# Editing a minibinder against alpha-ribazole phosphatase

The starting design is a helical, 67-residue minibinder set against alpha-ribazole phosphatase from Cytophagales.

Target sequence: MEIYLIRHTAVQAPGICYGHYDVPLADTFTAEVAQLRPKLPPPPYRVFSSPALRCQALAETVATEILPDERLREMNFGTWENRLWAELPSAETAPWMADYVTLAPPQGETFGAVQQRAAAFLDELTATAAEEPTLVFTHGGTIRALVCHCLEIPLRNAFRMQIDYASVTKLQLQHGRWQLVFLNK

Starting binder: MISREEYEKELEELAKGLKDESRKFQIKIFLNMYESIDSLDELREYFDRLKGFPSLSDFLQFLEDFQ

Predicted starting complex, target first:
Amino acid sequence: MEIYLIRHTAVQAPGICYGHYDVPLADTFTAEVAQLRPKLPPPPYRVFSSPALRCQALAETVATEILPDERLREMNFGTWENRLWAELPSAETAPWMADYVTLAPPQGETFGAVQQRAAAFLDELTATAAEEPTLVFTHGGTIRALVCHCLEIPLRNAFRMQIDYASVTKLQLQHGRWQLVFLNK
Amino acid sequence: MISREEYEKELEELAKGLKDESRKFQIKIFLNMYESIDSLDELREYFDRLKGFPSLSDFLQFLEDFQ
């Protein structure tokens, strides 16, 4: 089974915490799509996407049938969303940065919870025994959480991985074992 | 439960090896975290995780890269 994790293209939301909040795309979208397309497998393939508009817009450039799944959303940042990161109080953000796996933004979710719901999606997907490649349009945090799940990397180490806008990360499942084929292409 | 005095003494010890700008930033952050930290072991663990962000701009860059 082959799985391609795709991070959405750049957004026009400088310094904003957005998570579940929908933000406009940057004007580099068409150029990023053109650079992305050669990195994808040829059809036929299945397409799943986070419901976030920034993921849906990218997925629509490569497929007409896109299966949205809420488990593919980025972390819910709760009361921090649609605010400038620089304006958030360090009394809230600093404890979270020290332990975002087990701590949540107020009214948000932990990174552990993000991994749990994203892993449930992936485990369900692998149970269907699909022959064709699967494309998954999602987010930077969610991709890191899935790679950590597949490779049994401690989730607190997730940010040792670089995941750029419009990048592709390929995982494959062979003989019950996940392999990272490439990261952040 | 640790006293603020014990907490501050340990924090000053942990920060000794940092450059002046980073030391000021880390001490300020961790003084604000006192109510969130339950033990000296937890303080040491969180300090180790956060000392890699020596300035506000590094802190904000990490936050922006997350999503």

Binder helices 2 and 3 lie against the target's A94 to D99 stretch. Helix 4 lays hydrophobic side chains along target W85, W96, M97, Y100 and F159, and the binder's terminal Q67 reaches target R7, I16 and Y18. Nothing here is measured: all structures and effects on binding are a model's predictions. Each variant edits the template, meaning the best binder so far.

Variant 1. Do S to P at position 3, D to S at 65 and F to M at 66 disrupt association with the target? Result: Yes, predicted association is severely disrupted. Binder S3 has no steady contact and D65 only grazes the target, whereas F66 nestles among target F77, W96, F111 and F159. No reliable pose emerges to show which edit is responsible.

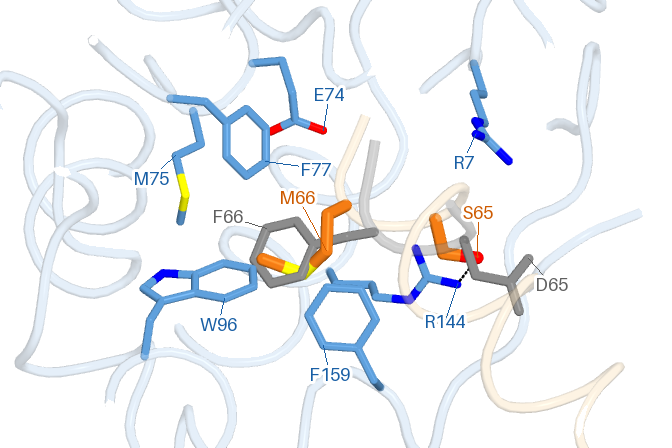
The edits at 65 and 66, with old side chains gray, new ones orange, and target residues including R7, W96 and F159 blue. These views use one predicted model apiece and draw its polar contacts as dashes; the discussion ignores those that don't recur across predictions.

Variant 2. Do L to R at position 60, F to A at 62 and F to M at 66 sacrifice binding strength? Result: Yes, much of the predicted strength is sacrificed. In the template, L60 rests on target W85 and A86, and F62 on target M97, Y100 and F159. Adding a charge while removing both rings may leave helix 4 too little hydrophobic surface.

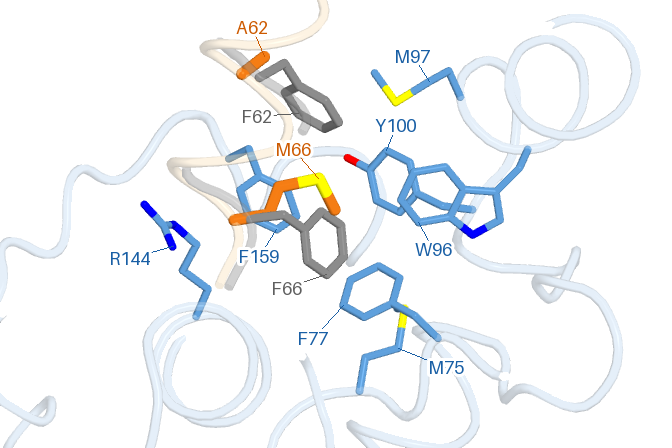
The edits at 62 and 66, with target W96, M97 and Y100.

Variant 3. Where do L to R at position 60, F to M at 66 and Q to N at 67 sort: stronger binder, weaker binder or no change? Result: A far weaker predicted binder. Binder Q67 hydrogen-bonds to the backbone of target I16 and Y18. Asparagine, one carbon shorter, might not reach, although the other edits could share the blame.

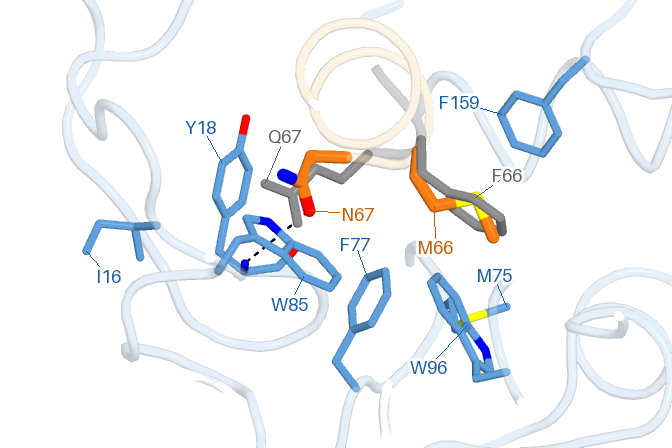
The edits at 66 and 67, with target I16, Y18 and W96.

Variant 4. Could F to Y at position 59 and L to R at 60 boost affinity? Result: No, predicted binding falls. Binder F59 lies against target A94 and M97. The variant's placement is uncertain, but tyrosine keeps the ring, so a charged arginine beside target W85 seems the likelier cause.

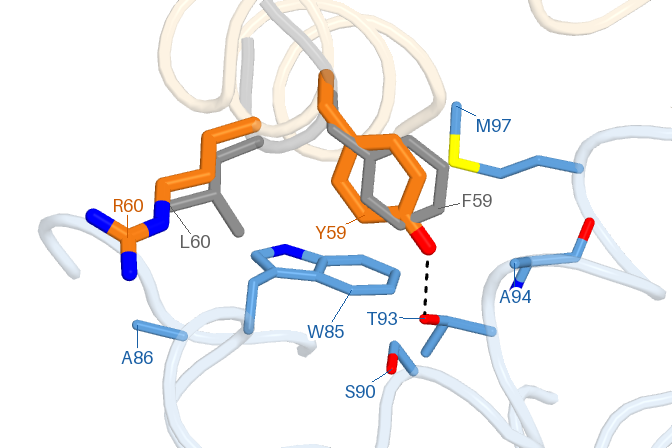
The edits at 59 and 60, with target W85, A86, A94 and M97.

Variant 5. Do A to I at position 15 and N to E at 32 disrupt association? Result: Yes, modelled association is badly disrupted. Binder N32 hydrogen-bonds to target S90, while A15 has no lasting target contact. A charge may be unwelcome at 32, or isoleucine may crowd the binder's own fold; without a dependable pose, both remain guesses.

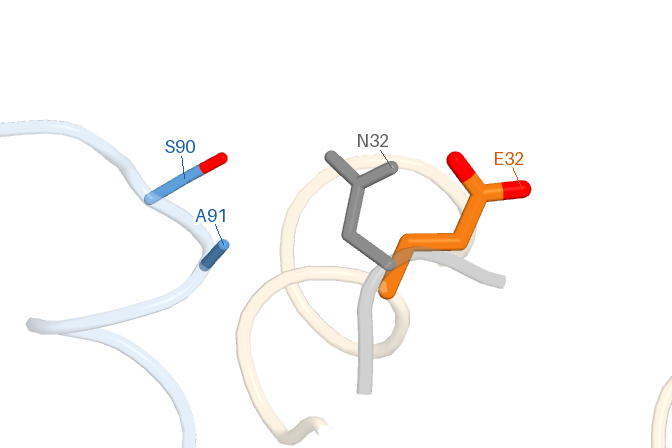
N to E at position 32, overlaid on the template's pose, with target S90 and A91.

Variant 6. Do I to L at position 29, F to Y at 59 and F to M at 66 sacrifice binding strength? Result: No, predicted strength improves, and this becomes the template. Binder L29 still touches target A94. Binder Y59 keeps the ring's packing and adds hydrogen bonds to target T93 and the A94 backbone. Binder M66 retains target W96, Y100 and F159 but loses M75, F77, F111 and a backbone bond to G141. The tyrosine hydroxyl plausibly helps, though no edit is isolated.

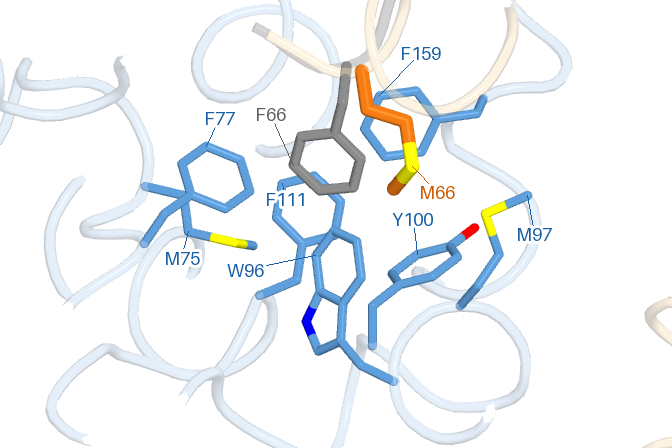
F to M at position 66, with target F77, W96, Y100 and F159.

Variant 7. Which bin fits K to A at position 16 with E to Q at 42: stronger binder, weaker binder or no change? Result: A stronger predicted binder, and both edits carry forward. Neither position steadily touches the target before or after, so contacts do not explain the gain.

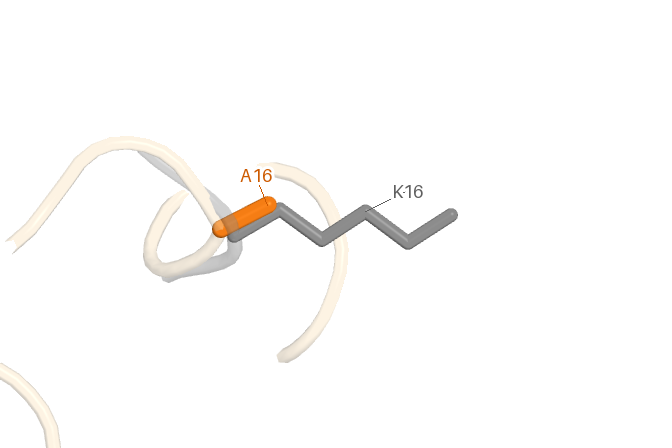
K to A at position 16, with no target residue near enough to draw.

Variant 8. Could R to W at position 49, D to W at 65 and Q to R at 67 boost affinity? Result: No, computed binding drops sharply. Binder R49 forms a salt bridge with target D99 and hydrogen-bonds to the target's A98 backbone. Tryptophan cannot supply that charge, and the bulkier residues at 65 and 67 may crowd the site around the binder's tail.

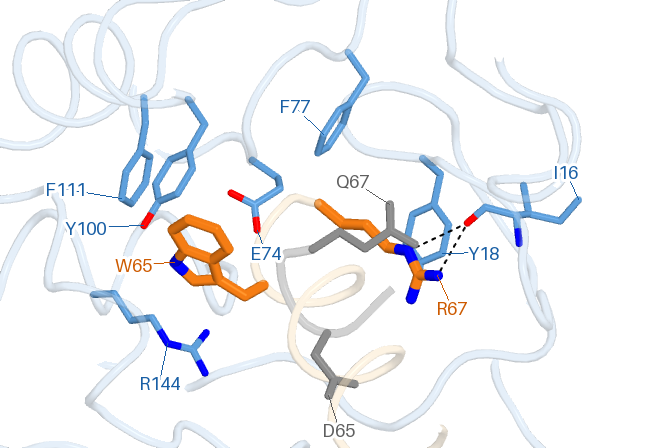
The edits at 65 and 67, with target Y18, F77 and R144.

Variant 9. Do R to Y at position 49, F to E at 53 and M to Q at 66 disrupt association? Result: Yes, predicted association is greatly disrupted. Target D99 again loses its charged partner. Binder F53 covers target M97, and binder M66 sits among aromatic rings, so polar replacements are probably costly to bury.

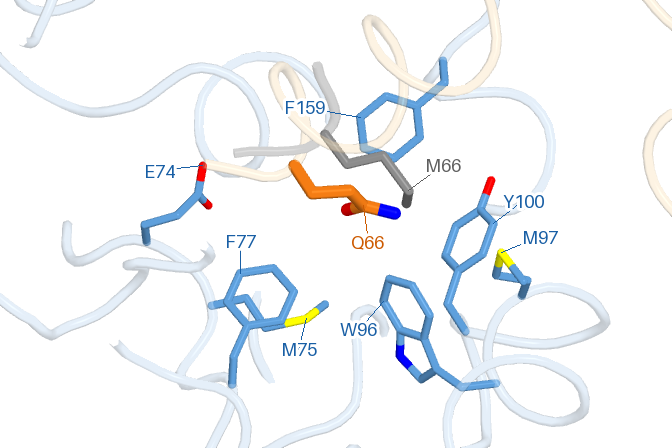
M to Q at position 66, with target W96, Y100 and F159.

Variant 10. Do M to D at position 33, Y to F at 46 and Q to V at 67 sacrifice binding strength? Result: Yes, the predicted loss is large. Binder M33 covers target A94 and P95, a nonpolar patch that probably suits aspartate poorly. Valine cannot make the side-chain hydrogen bonds of binder Q67. Removing the hydroxyl from binder Y46, beside target P95, A98 and D99, looks milder.

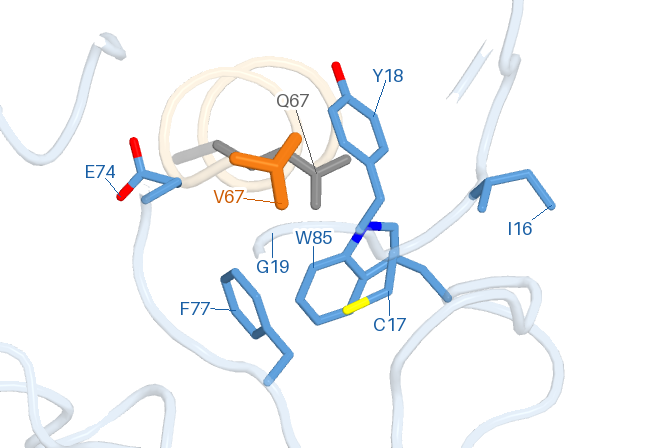
Q to V at position 67, with target I16, Y18 and W85.

Variant 11. Do M to I at position 33, Y to W at 46 and L to K at 60 give a stronger binder, a weaker binder or no change? Result: A weaker predicted binder. Binder I33 keeps the methionine's contacts, and W46 additionally reaches target L103. Binder K60 trades packing against target W85 and A86 for a hydrogen bond to the target's L88 backbone. Elsewhere helix 4 gains some packing, while binder N32 loses its bond to target S90. Losing the leucine may outweigh the added contacts.

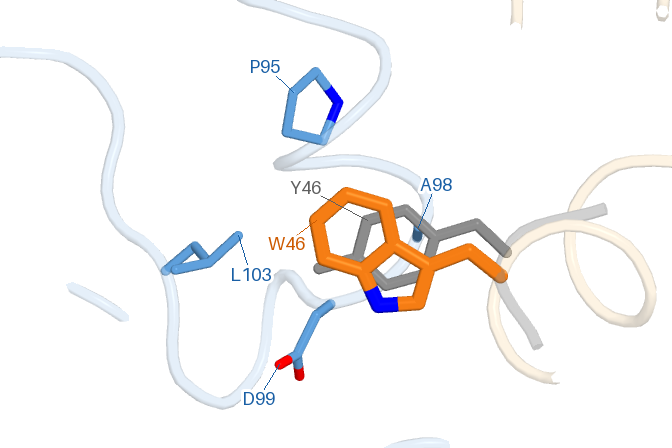
Y to W at position 46, with target P95, A98, D99 and L103.

Variant 12. Could S to A at position 36, F to Y at 53 and Y to I at 59 boost affinity? Result: No, binding is expected to fall steeply. Binder S36 touches target P95, and binder F53 touches target M97. Isoleucine lacks the ring and hydroxyl that binder Y59 presents to target T93, A94 and M97, a plausible cause, though the variant cannot be placed reliably.

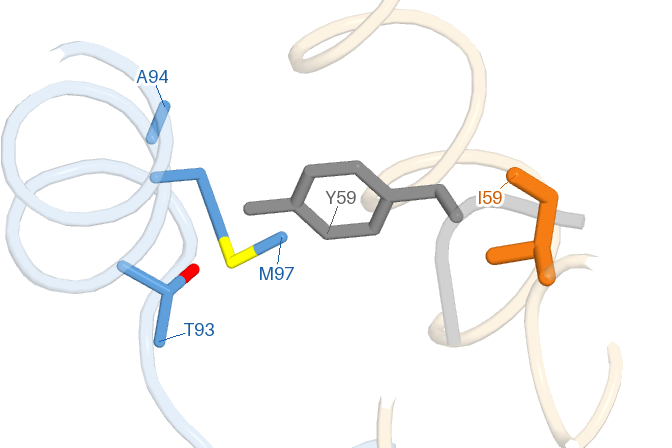
Y to I at position 59, with target T93, A94 and M97.

Variant 13. Do K to E at position 28, N to A at 32 and F to A at 62 disrupt association? Result: No, predicted association is promoted, and the template takes all three edits. Position 28 stays off the interface. Binder A32 gives up the hydrogen bond to target S90, and A62 merely brushes target M97, where phenylalanine lay against both M97 and F159. Meanwhile, binder L63, E64 and M66 gain packing against target T93, W85 and M97, respectively. The smaller side chains may let helix 4 settle more snugly.

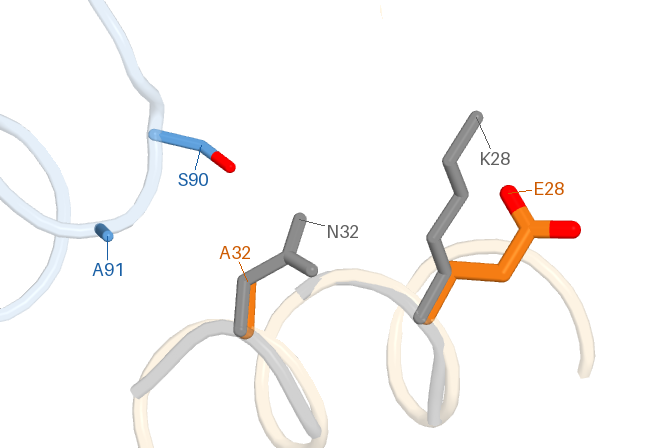
The edits at 28 and 32, with target S90 and A91.

Variant 14. Do Y to G at position 59, L to R at 60 and Q to R at 67 sacrifice binding strength? Result: Yes, modelled strength suffers heavily. Glycine removes the ring lying on target A94 and M97 and tends to loosen helices. The arginines replace two neutral neighbours of target W85, probably compounding the loss.

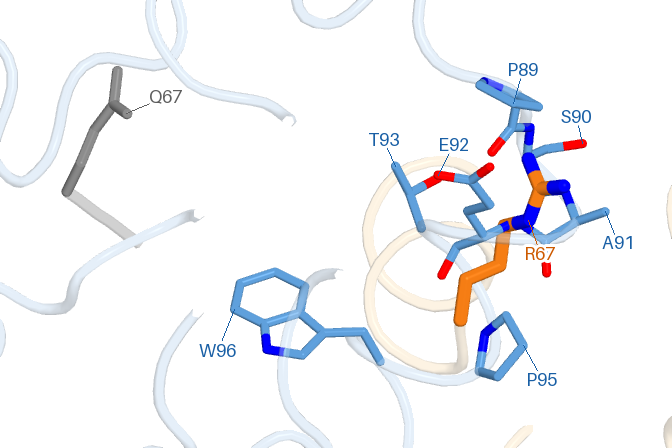
Q to R at position 67, overlaid on the template's pose, with target S90, E92 and T93.

Variant 15. Where do L to F at position 60, E to A at 64 and M to G at 66 sort: stronger binder, weaker binder or no change? Result: A much weaker predicted binder. Binder L60 and E64 both lean on target W85, and M66 meets target W96, M97, Y100 and F159. Glycine would leave that pocket empty, and the other edits may spoil the fit around target W85.

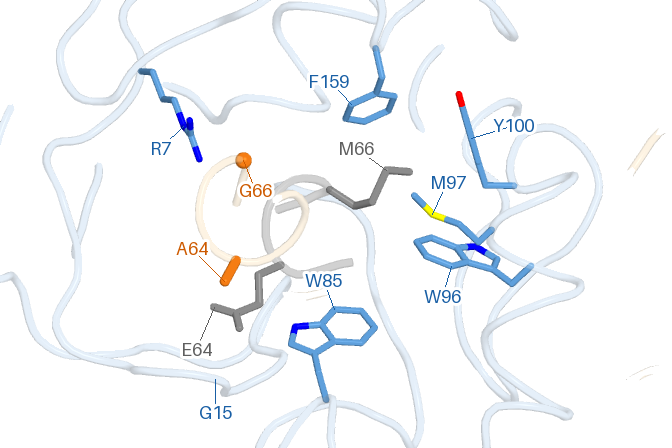
The edits at 64 and 66, overlaid on the template's pose, with target W85, W96 and F159.

The best design overall is variant 13, which inherits the edits of variants 6 and 7 and is predicted to bind far better than the start.

Final binder: MISREEYEKELEELAAGLKDESRKFQIELFLAMYESIDSLDQLREYFDRLKGFPSLSDYLQALEDMQ

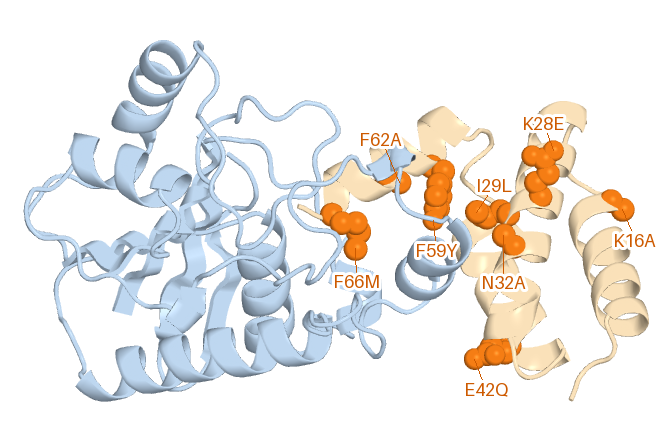
The final complex, with the target pale blue, the binder pale orange and side chains that differ from the start as orange spheres.

Because edits always come in groups, lessons about single positions are inferences. The predictions favor hydrophobic cover for target A94 to A98, supplied by binder L29, M33, Y46, L50 and F53, with R49 pairing with target D99 despite the nearby positive charge of target R156. On helix 4 they favor a tyrosine at 59 that both packs and hydrogen-bonds, leucines at 60 and 63 against target W85, and a sizeable nonpolar residue at 66. Glutamine at 67 then ties the tail to the backbone of target I16 and Y18. Alanine suffices at 32 and 62.

The predictions disfavor variants that put a positive charge at 60, replace R49 or Q67, strip the ring from 59, place acids at 33 or 53, or make 66 polar or tiny.